Tuning a minibinder against a DnaD domain-containing protein

Target sequence: MPRVYLTLEQELFRRIEEDANKNNITMNLLMQNIFERVYLGGLNYSDIVEKIGSDTVGFDYTAALNELIKETNERDDGEFTLVMLDSFSKQCISTVEKGYLQPSTLRAKLGKLYNSVVEKDKNKANKDKVLPGVERARNDNGDLKFISRTAVYVKNSIKQK

Starting binder, 63 residues: SVLTDEEFDALFLLMSDILLPDIPDEDYDRIKKESREKAKNAKSILEVMMIIFNGFQEYKENQ

Structure prediction before any mutation:
């Protein structure tokens, strides 16, 4: 069984290895330098979300995310999952036809980007929220709610300020 | 702890995108919760990364 600590996607592994070699240091030392930079205030959630959305080859995640946001803001109140959004399914089909990503990878990445909008809104005044009234749905015990392993969101335009 | 909750979430998102980009939402949130709990006692960012990595590895081995 392979150890996957450093078994990253081929392009990322290659970039780290090249940078380590250019600096005549081990990958471990290079990673320590990266961690030090991050620890000194470089690890910012919004910046990583933006980078993940902008670095995806062949697919405009920003445009796709904006369509999900628009559709959500047009929905009636209630619980939903992303697969219930027409634009989510449409984007998965289009990406598969172009051969850019596996559908499960697209769904997971787009889902993480969408969830990041919901999480960022928690720190915003209601007038500044991108998805007003939307939060993660929870079970009666307070744990996050899932249906078929998919995050459940709830839209409540009146009760959520 | 060596990271704020927001910093931990950022690192977790980054590592998930690299290591298991197609992980279902429920498994993602479960591993994040478990890793955050274990990371409370971590003394370095490297230890936090190892905790996160091991969480994803255990998931992959059990699939």

All structures and effects of sequence changes described here are inferred from computer predictions, not measured.

1. Is P21A+F53A worth keeping? Prediction: No, binding declines. The binder's loop residue P21 rests against target T105, whereas alanine makes a backbone hydrogen bond to target K112. Position 53, in helix 3, has no steady contact either way. The pose shifts, perhaps through a looser loop or core, and the starting binder remains the parent sequence, the best so far.

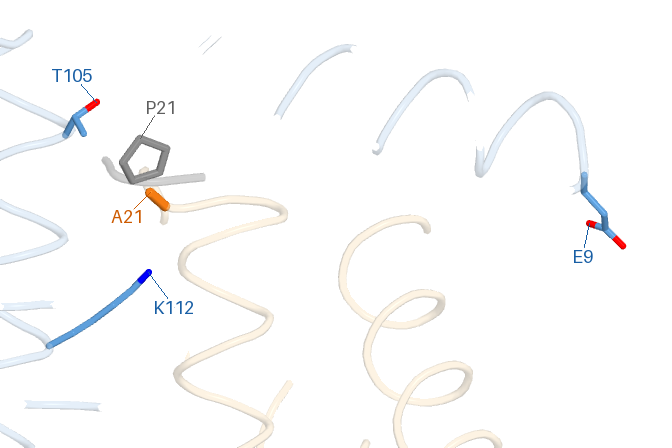
P21A near target T105 and K112, with the old side chain gray, the new one orange and target residues blue. Throughout, dashed lines are the polar contacts of just the one model drawn; the text counts only contacts that most of the models share.

2. Would you expect D25E+L46I to help the binder engage the target? Prediction: No, it should hinder engagement. In helix 2, the longer glutamate keeps the hydrogen bonds of binder D25 but loses its fit against target F146 and T150. In helix 3, isoleucine gives up leucine's contact with target F35 and only grazes Y39. Either loss could matter.

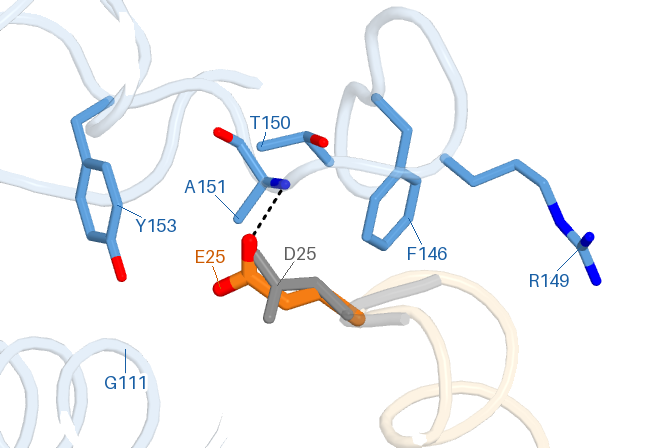
D25E near target F146, R149, T150 and A151.

3. Is I45K+Q63D an upgrade? Prediction: Yes. Binder I45, in helix 3, only brushes target Y39; lysine lies along V38 and Y39 and hydrogen-bonds to the V38 backbone. At the binder's tail, aspartate turns a glancing contact with positively charged target R149 into a salt bridge. Both plausibly help, and this mutant becomes the parent sequence.

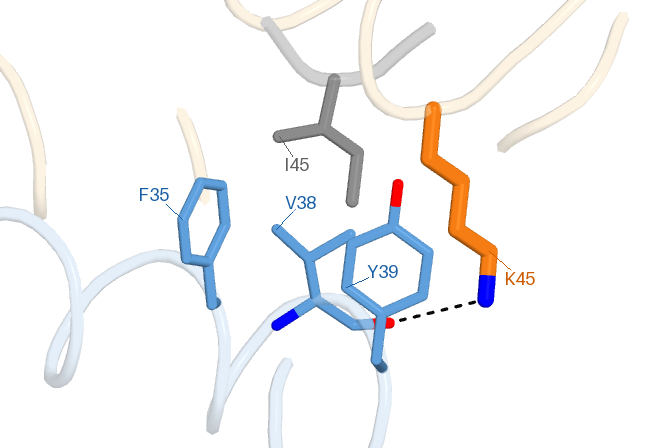
I45K near target V38 and Y39.

4. With K45I+E61R, would the binder hold on more firmly? Prediction: No, less firmly. Isoleucine cannot donate lysine's hydrogen bond and scarcely reaches target V38 and Y39. Also in helix 3, arginine merely skims target E11, where glutamate has no steady partner. This hints that binder K45 is useful, though the second change clouds the comparison.

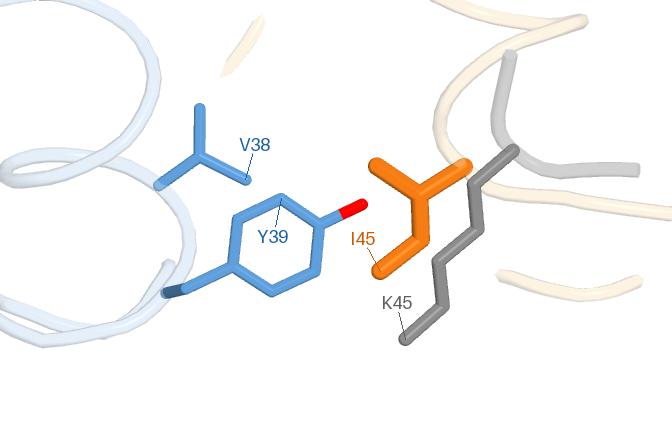
K45I near target V38 and Y39.

5. Is L20A+P24F worth adopting? Prediction: Yes, binding improves. Both changes lie in the binder's first loop, where position 20 stays marginal to target K112. Proline touches target R149, while phenylalanine reaches R107 too; aromatic rings often stack well with arginine. Binder D22 and I23 gain backbone hydrogen bonds to R107, although Y59 loses its bond to R149. This is the new parent sequence.

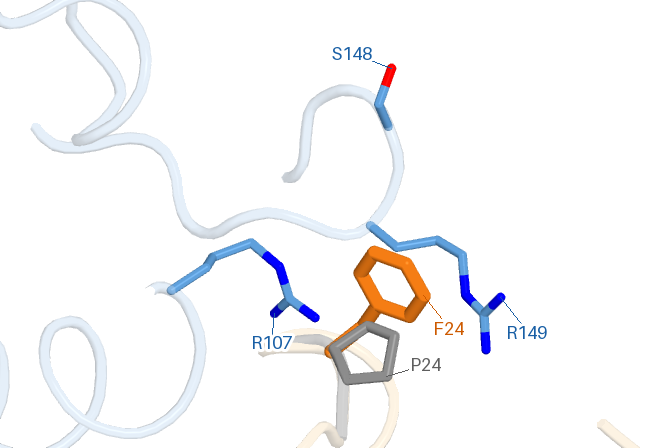
P24F near target R107 and R149.

6. Should D22N+D25R help engagement? Prediction: No, it should hinder it severely. In the parent sequence, loop residue D22 meets target S104 and R107, while D25 nestles against F146, T150 and A151 and hydrogen-bonds to R149 and A151. The mutant cannot be placed reliably, so its contacts are unknown. Removing negative charge and adding a bulky positive group near target arginines is a plausible cause.

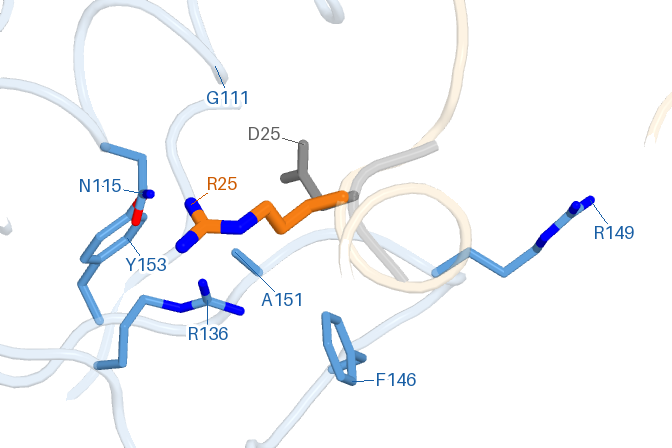
D25R, laid onto the parent sequence's pose, near target R136, F146, R149 and A151.

7. Is D17W+L19K an upgrade? Prediction: No, a downgrade. In helix 1, tryptophan lies against target I52, K109 and L113 but forfeits aspartate's salt bridge to K109. Lysine adds a salt bridge to target D19, which leucine only touches. Binder L13 meanwhile loses target V49 and I52, suggesting that the new contacts come at the expense of the helix's fit.

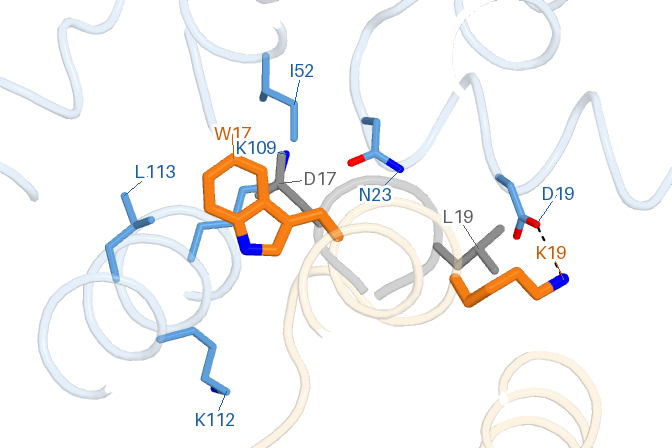
D17W+L19K near target D19, I52, K109 and L113.

8. Would A10T+D22H give a firmer hold? Prediction: No, a looser one. In helix 1, threonine keeps alanine's contact with target L43 but trades Y45 for N44 and I48. In the loop, histidine adds hydrogen bonds to target S104 and T105. Binder L13, however, loses target Y45 and V49, possibly because branched threonine nudges the helix aside.

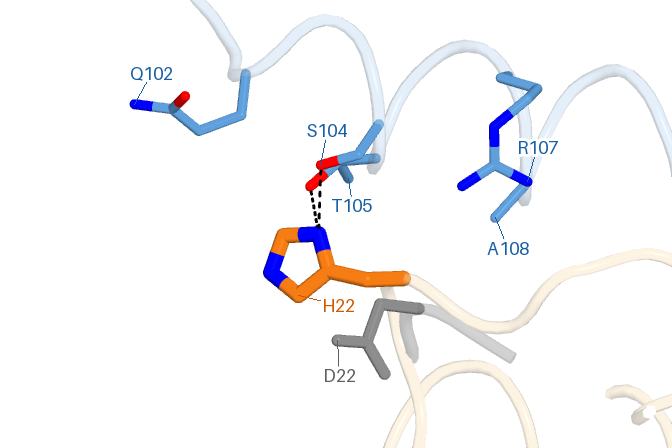
D22H near target S104, T105 and R107.

9. Is F24D+S35A worth keeping? Prediction: No, binding declines. Aspartate in the loop forms a salt bridge with target R149 but lacks phenylalanine's contact with R107. The bonds from binder D22 to R107 and D63 to R149 also disappear. Position 35, in helix 2, has no steady contact either way, so losing the ring is the likelier cause.

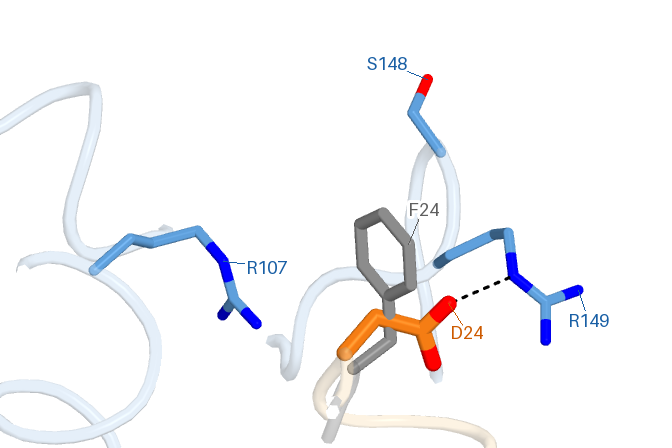
F24D near target R107 and R149.

10. Would you expect G55A+E61K to help? Prediction: Yes, engagement should improve. Both changes are in helix 3. Position 55 has no steady target contact before or after, and lysine gives up glutamate's salt bridge to target R15. The contacts do not explain the gain, although alanine generally stabilizes helices better than glycine. This mutant becomes the parent sequence.

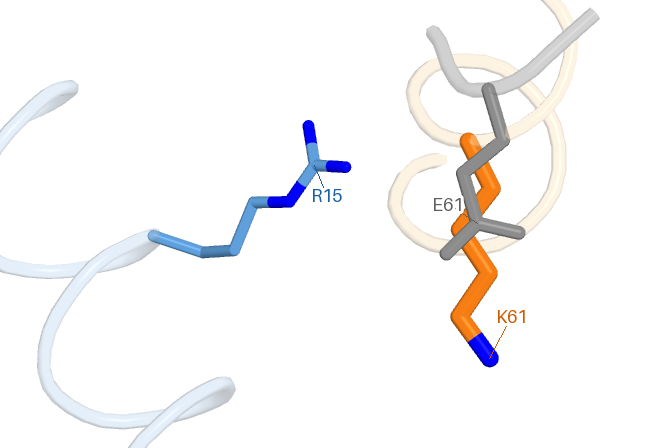
E61K near target R15.

11. Is D17M+L46M an upgrade? Prediction: No, a downgrade. Methionine at binder position 17 touches target I52, K109 and K112 but has no charge to pair with K109. At position 46, leucine's faint contacts with target F35 and Y39 vanish. Binder S16 also loses its hydrogen bond to target K112. Weaker polar anchoring may be responsible.

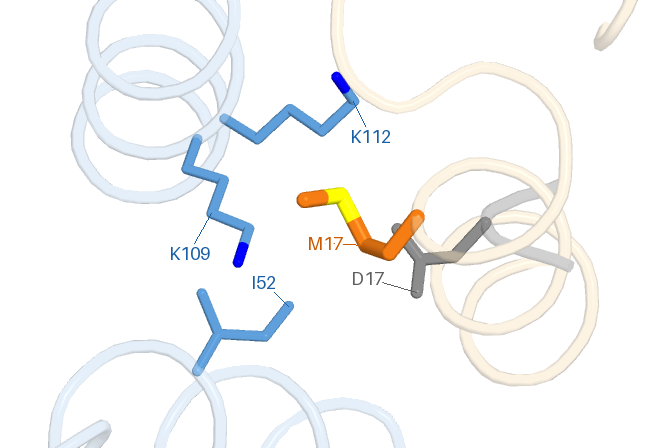
D17M near target I52, K109 and K112.

12. With I18H+L19R, would the binder hold on more firmly? Prediction: No, less firmly. In helix 1, binder I18 touches target L30 and makes a backbone hydrogen bond to N23; histidine exchanges both for a bond to R37. Arginine, despite its complementary charge, loses leucine's contact with target D19. Binder A10 and L13 shed contacts too, suggesting a poorly seated helix.

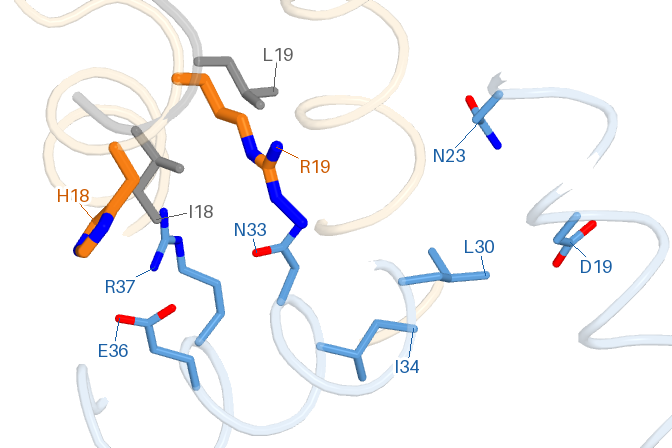
I18H+L19R near target D19, N23, L30 and R37.

13. Is L13F+Y28R worth adopting? Prediction: No, binding declines. Binder L13, in helix 1, fits among target Y45, I48, V49, I52 and K112; the bulkier phenylalanine loses I48. In helix 2, arginine keeps tyrosine's contact with target K112 but brings positive charge close to R136. Poor fit, repulsion or both could contribute.

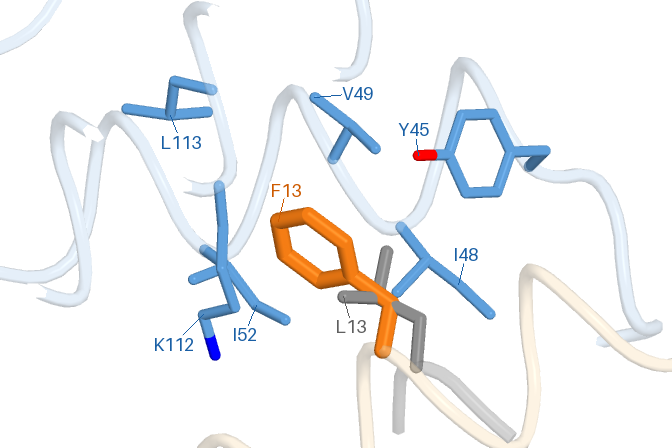
L13F near target Y45, I48, V49, I52 and K112.

14. Should L13M+F24D help engagement? Prediction: No, it should hinder it greatly. Methionine loses leucine's contact with target I48. Aspartate again pairs with target R149 while abandoning R107, and binder D22 loses its bond there. Binder D17 also ends up near the like-charged target D55. Disturbing helix and loop together may explain the large drop.

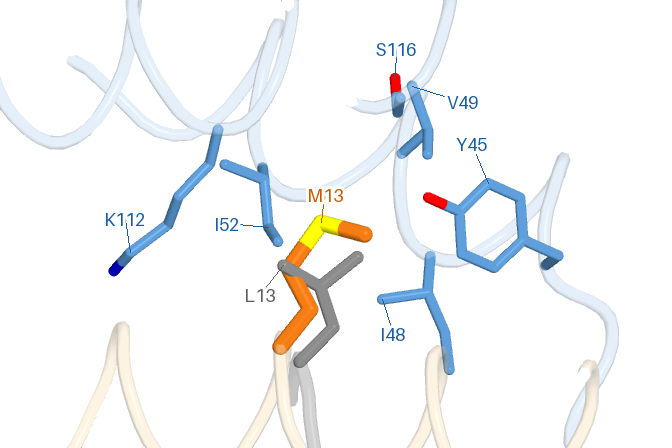
L13M near target Y45, I48, V49 and I52.

15. Is E6L+D17Q an upgrade? Prediction: No, a downgrade. Early in helix 1, leucine loses glutamate's contact with target Y45. Glutamine still touches target I52 but loses K109, and binder S16 no longer bonds to K112. Although polar, glutamine is uncharged, which again points to the value of the salt bridge from binder D17.

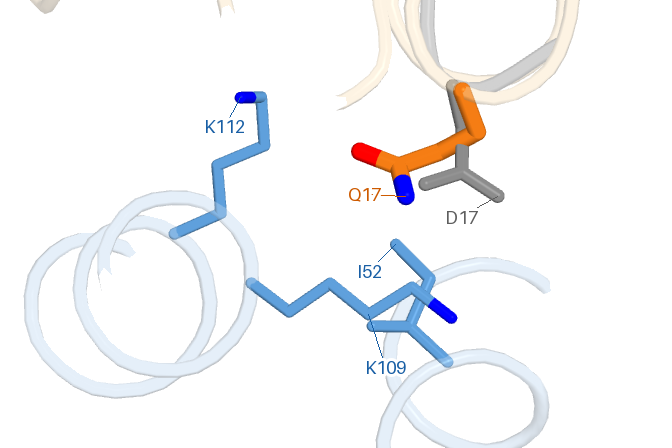
D17Q near target I52, K109 and K112.

16. Would E7D+A10P give a firmer hold? Prediction: No, a looser one. The shorter aspartate loses glutamate's contact with target L43, while proline keeps L43 but loses alanine's contact with Y45. Binder L3 and L11 also leave L43. Proline lacks the backbone hydrogen that helices rely on and may distort helix 1.

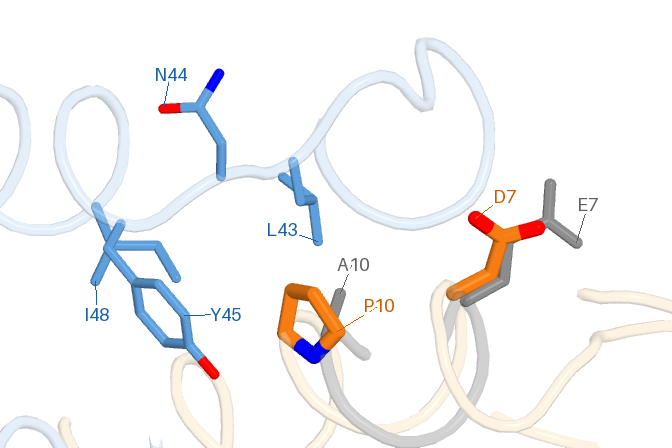
E7D+A10P near target L43 and Y45.

17. Is L11F+L13N worth keeping? Prediction: No, binding declines. In helix 1, phenylalanine retains leucine's contact with target V38 but loses L43. Small, polar asparagine abandons the hydrophobic patch that binder L13 fills and only brushes target K112. Binder L3, E7 and D9 lose contacts too, as though the start of the helix were lifting away.

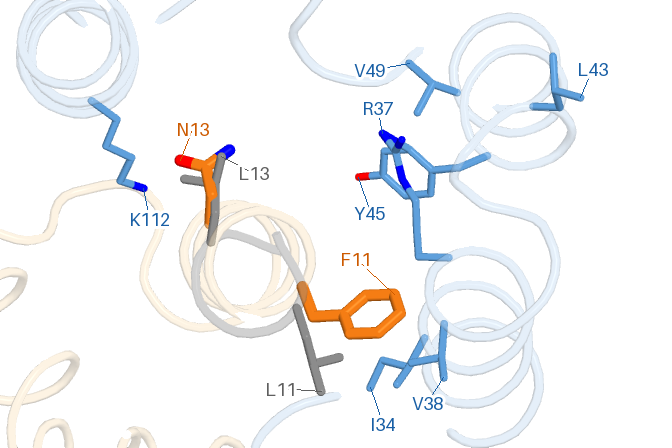
L11F+L13N near target V38, L43, Y45 and V49.

18. Would you expect L13M+K60M to help? Prediction: No, engagement seems about the same. This time methionine at binder position 13 keeps all of leucine's partners. In helix 3, methionine trades lysine's salt bridge to target D19 for contact with R15. A flexible hydrophobic residue therefore seems tolerable at 13, but the parent sequence stays.

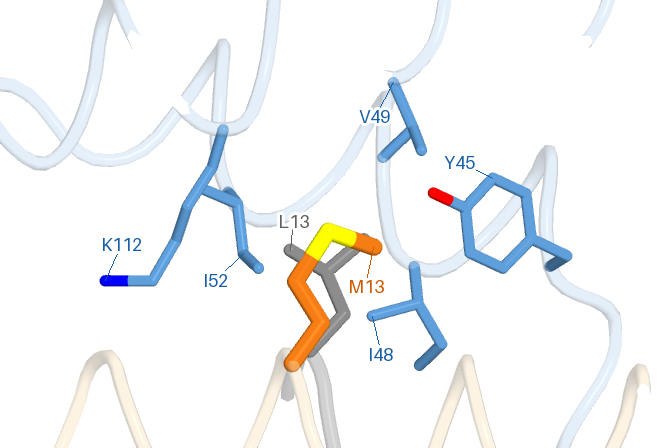
L13M near target Y45, I48, V49, I52 and K112.

The best design carries I45K+Q63D, L20A+P24F and G55A+E61K. It is predicted to bind far better than the starting binder, with a confidently modelled interface.

Final sequence: SVLTDEEFDALFLLMSDILAPDIFDEDYDRIKKESREKAKNAKSKLEVMMIIFNAFQEYKKND

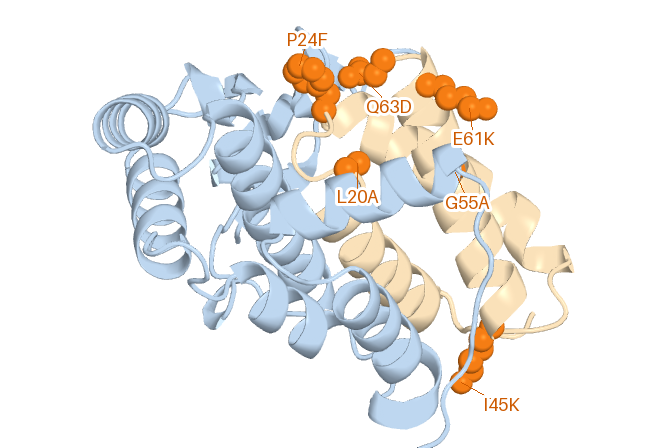
The final complex, with the target pale blue, the binder pale orange and side chains that differ from the start as orange spheres.

What does this target want from a binder? Because the changes come in pairs, individual preferences are inferences. In helix 1, the predictions favor a small residue at 10, against target L43 and Y45, and aliphatic side chains at 11 and 18, against target V38 and L30 respectively. Position 13 suits leucine, or possibly methionine, in the patch formed by target Y45, I48, V49 and I52. Position 17 suits aspartate, paired with target K109.

In the loop and helix 2, they favor an aromatic ring at 24, against target R107 and R149, and a compact aspartate at 25, beside target F146 and A151. Binder D27 and D63 supply negative charge for target R149, as D29 does for R136. In helix 3, lysine at 45 appears to suit target V38, while binder M49 and F53 cover hydrophobic target residues.

The predictions disfavor proline or threonine at binder position 10, phenylalanine or asparagine at 13, uncharged residues at 17, aspartate at 24, and arginine at 25 or 28. Above all, they discourage gaining a salt bridge or hydrogen bond at the cost of helix 1's hydrophobic fit or the loop's contact with target R107.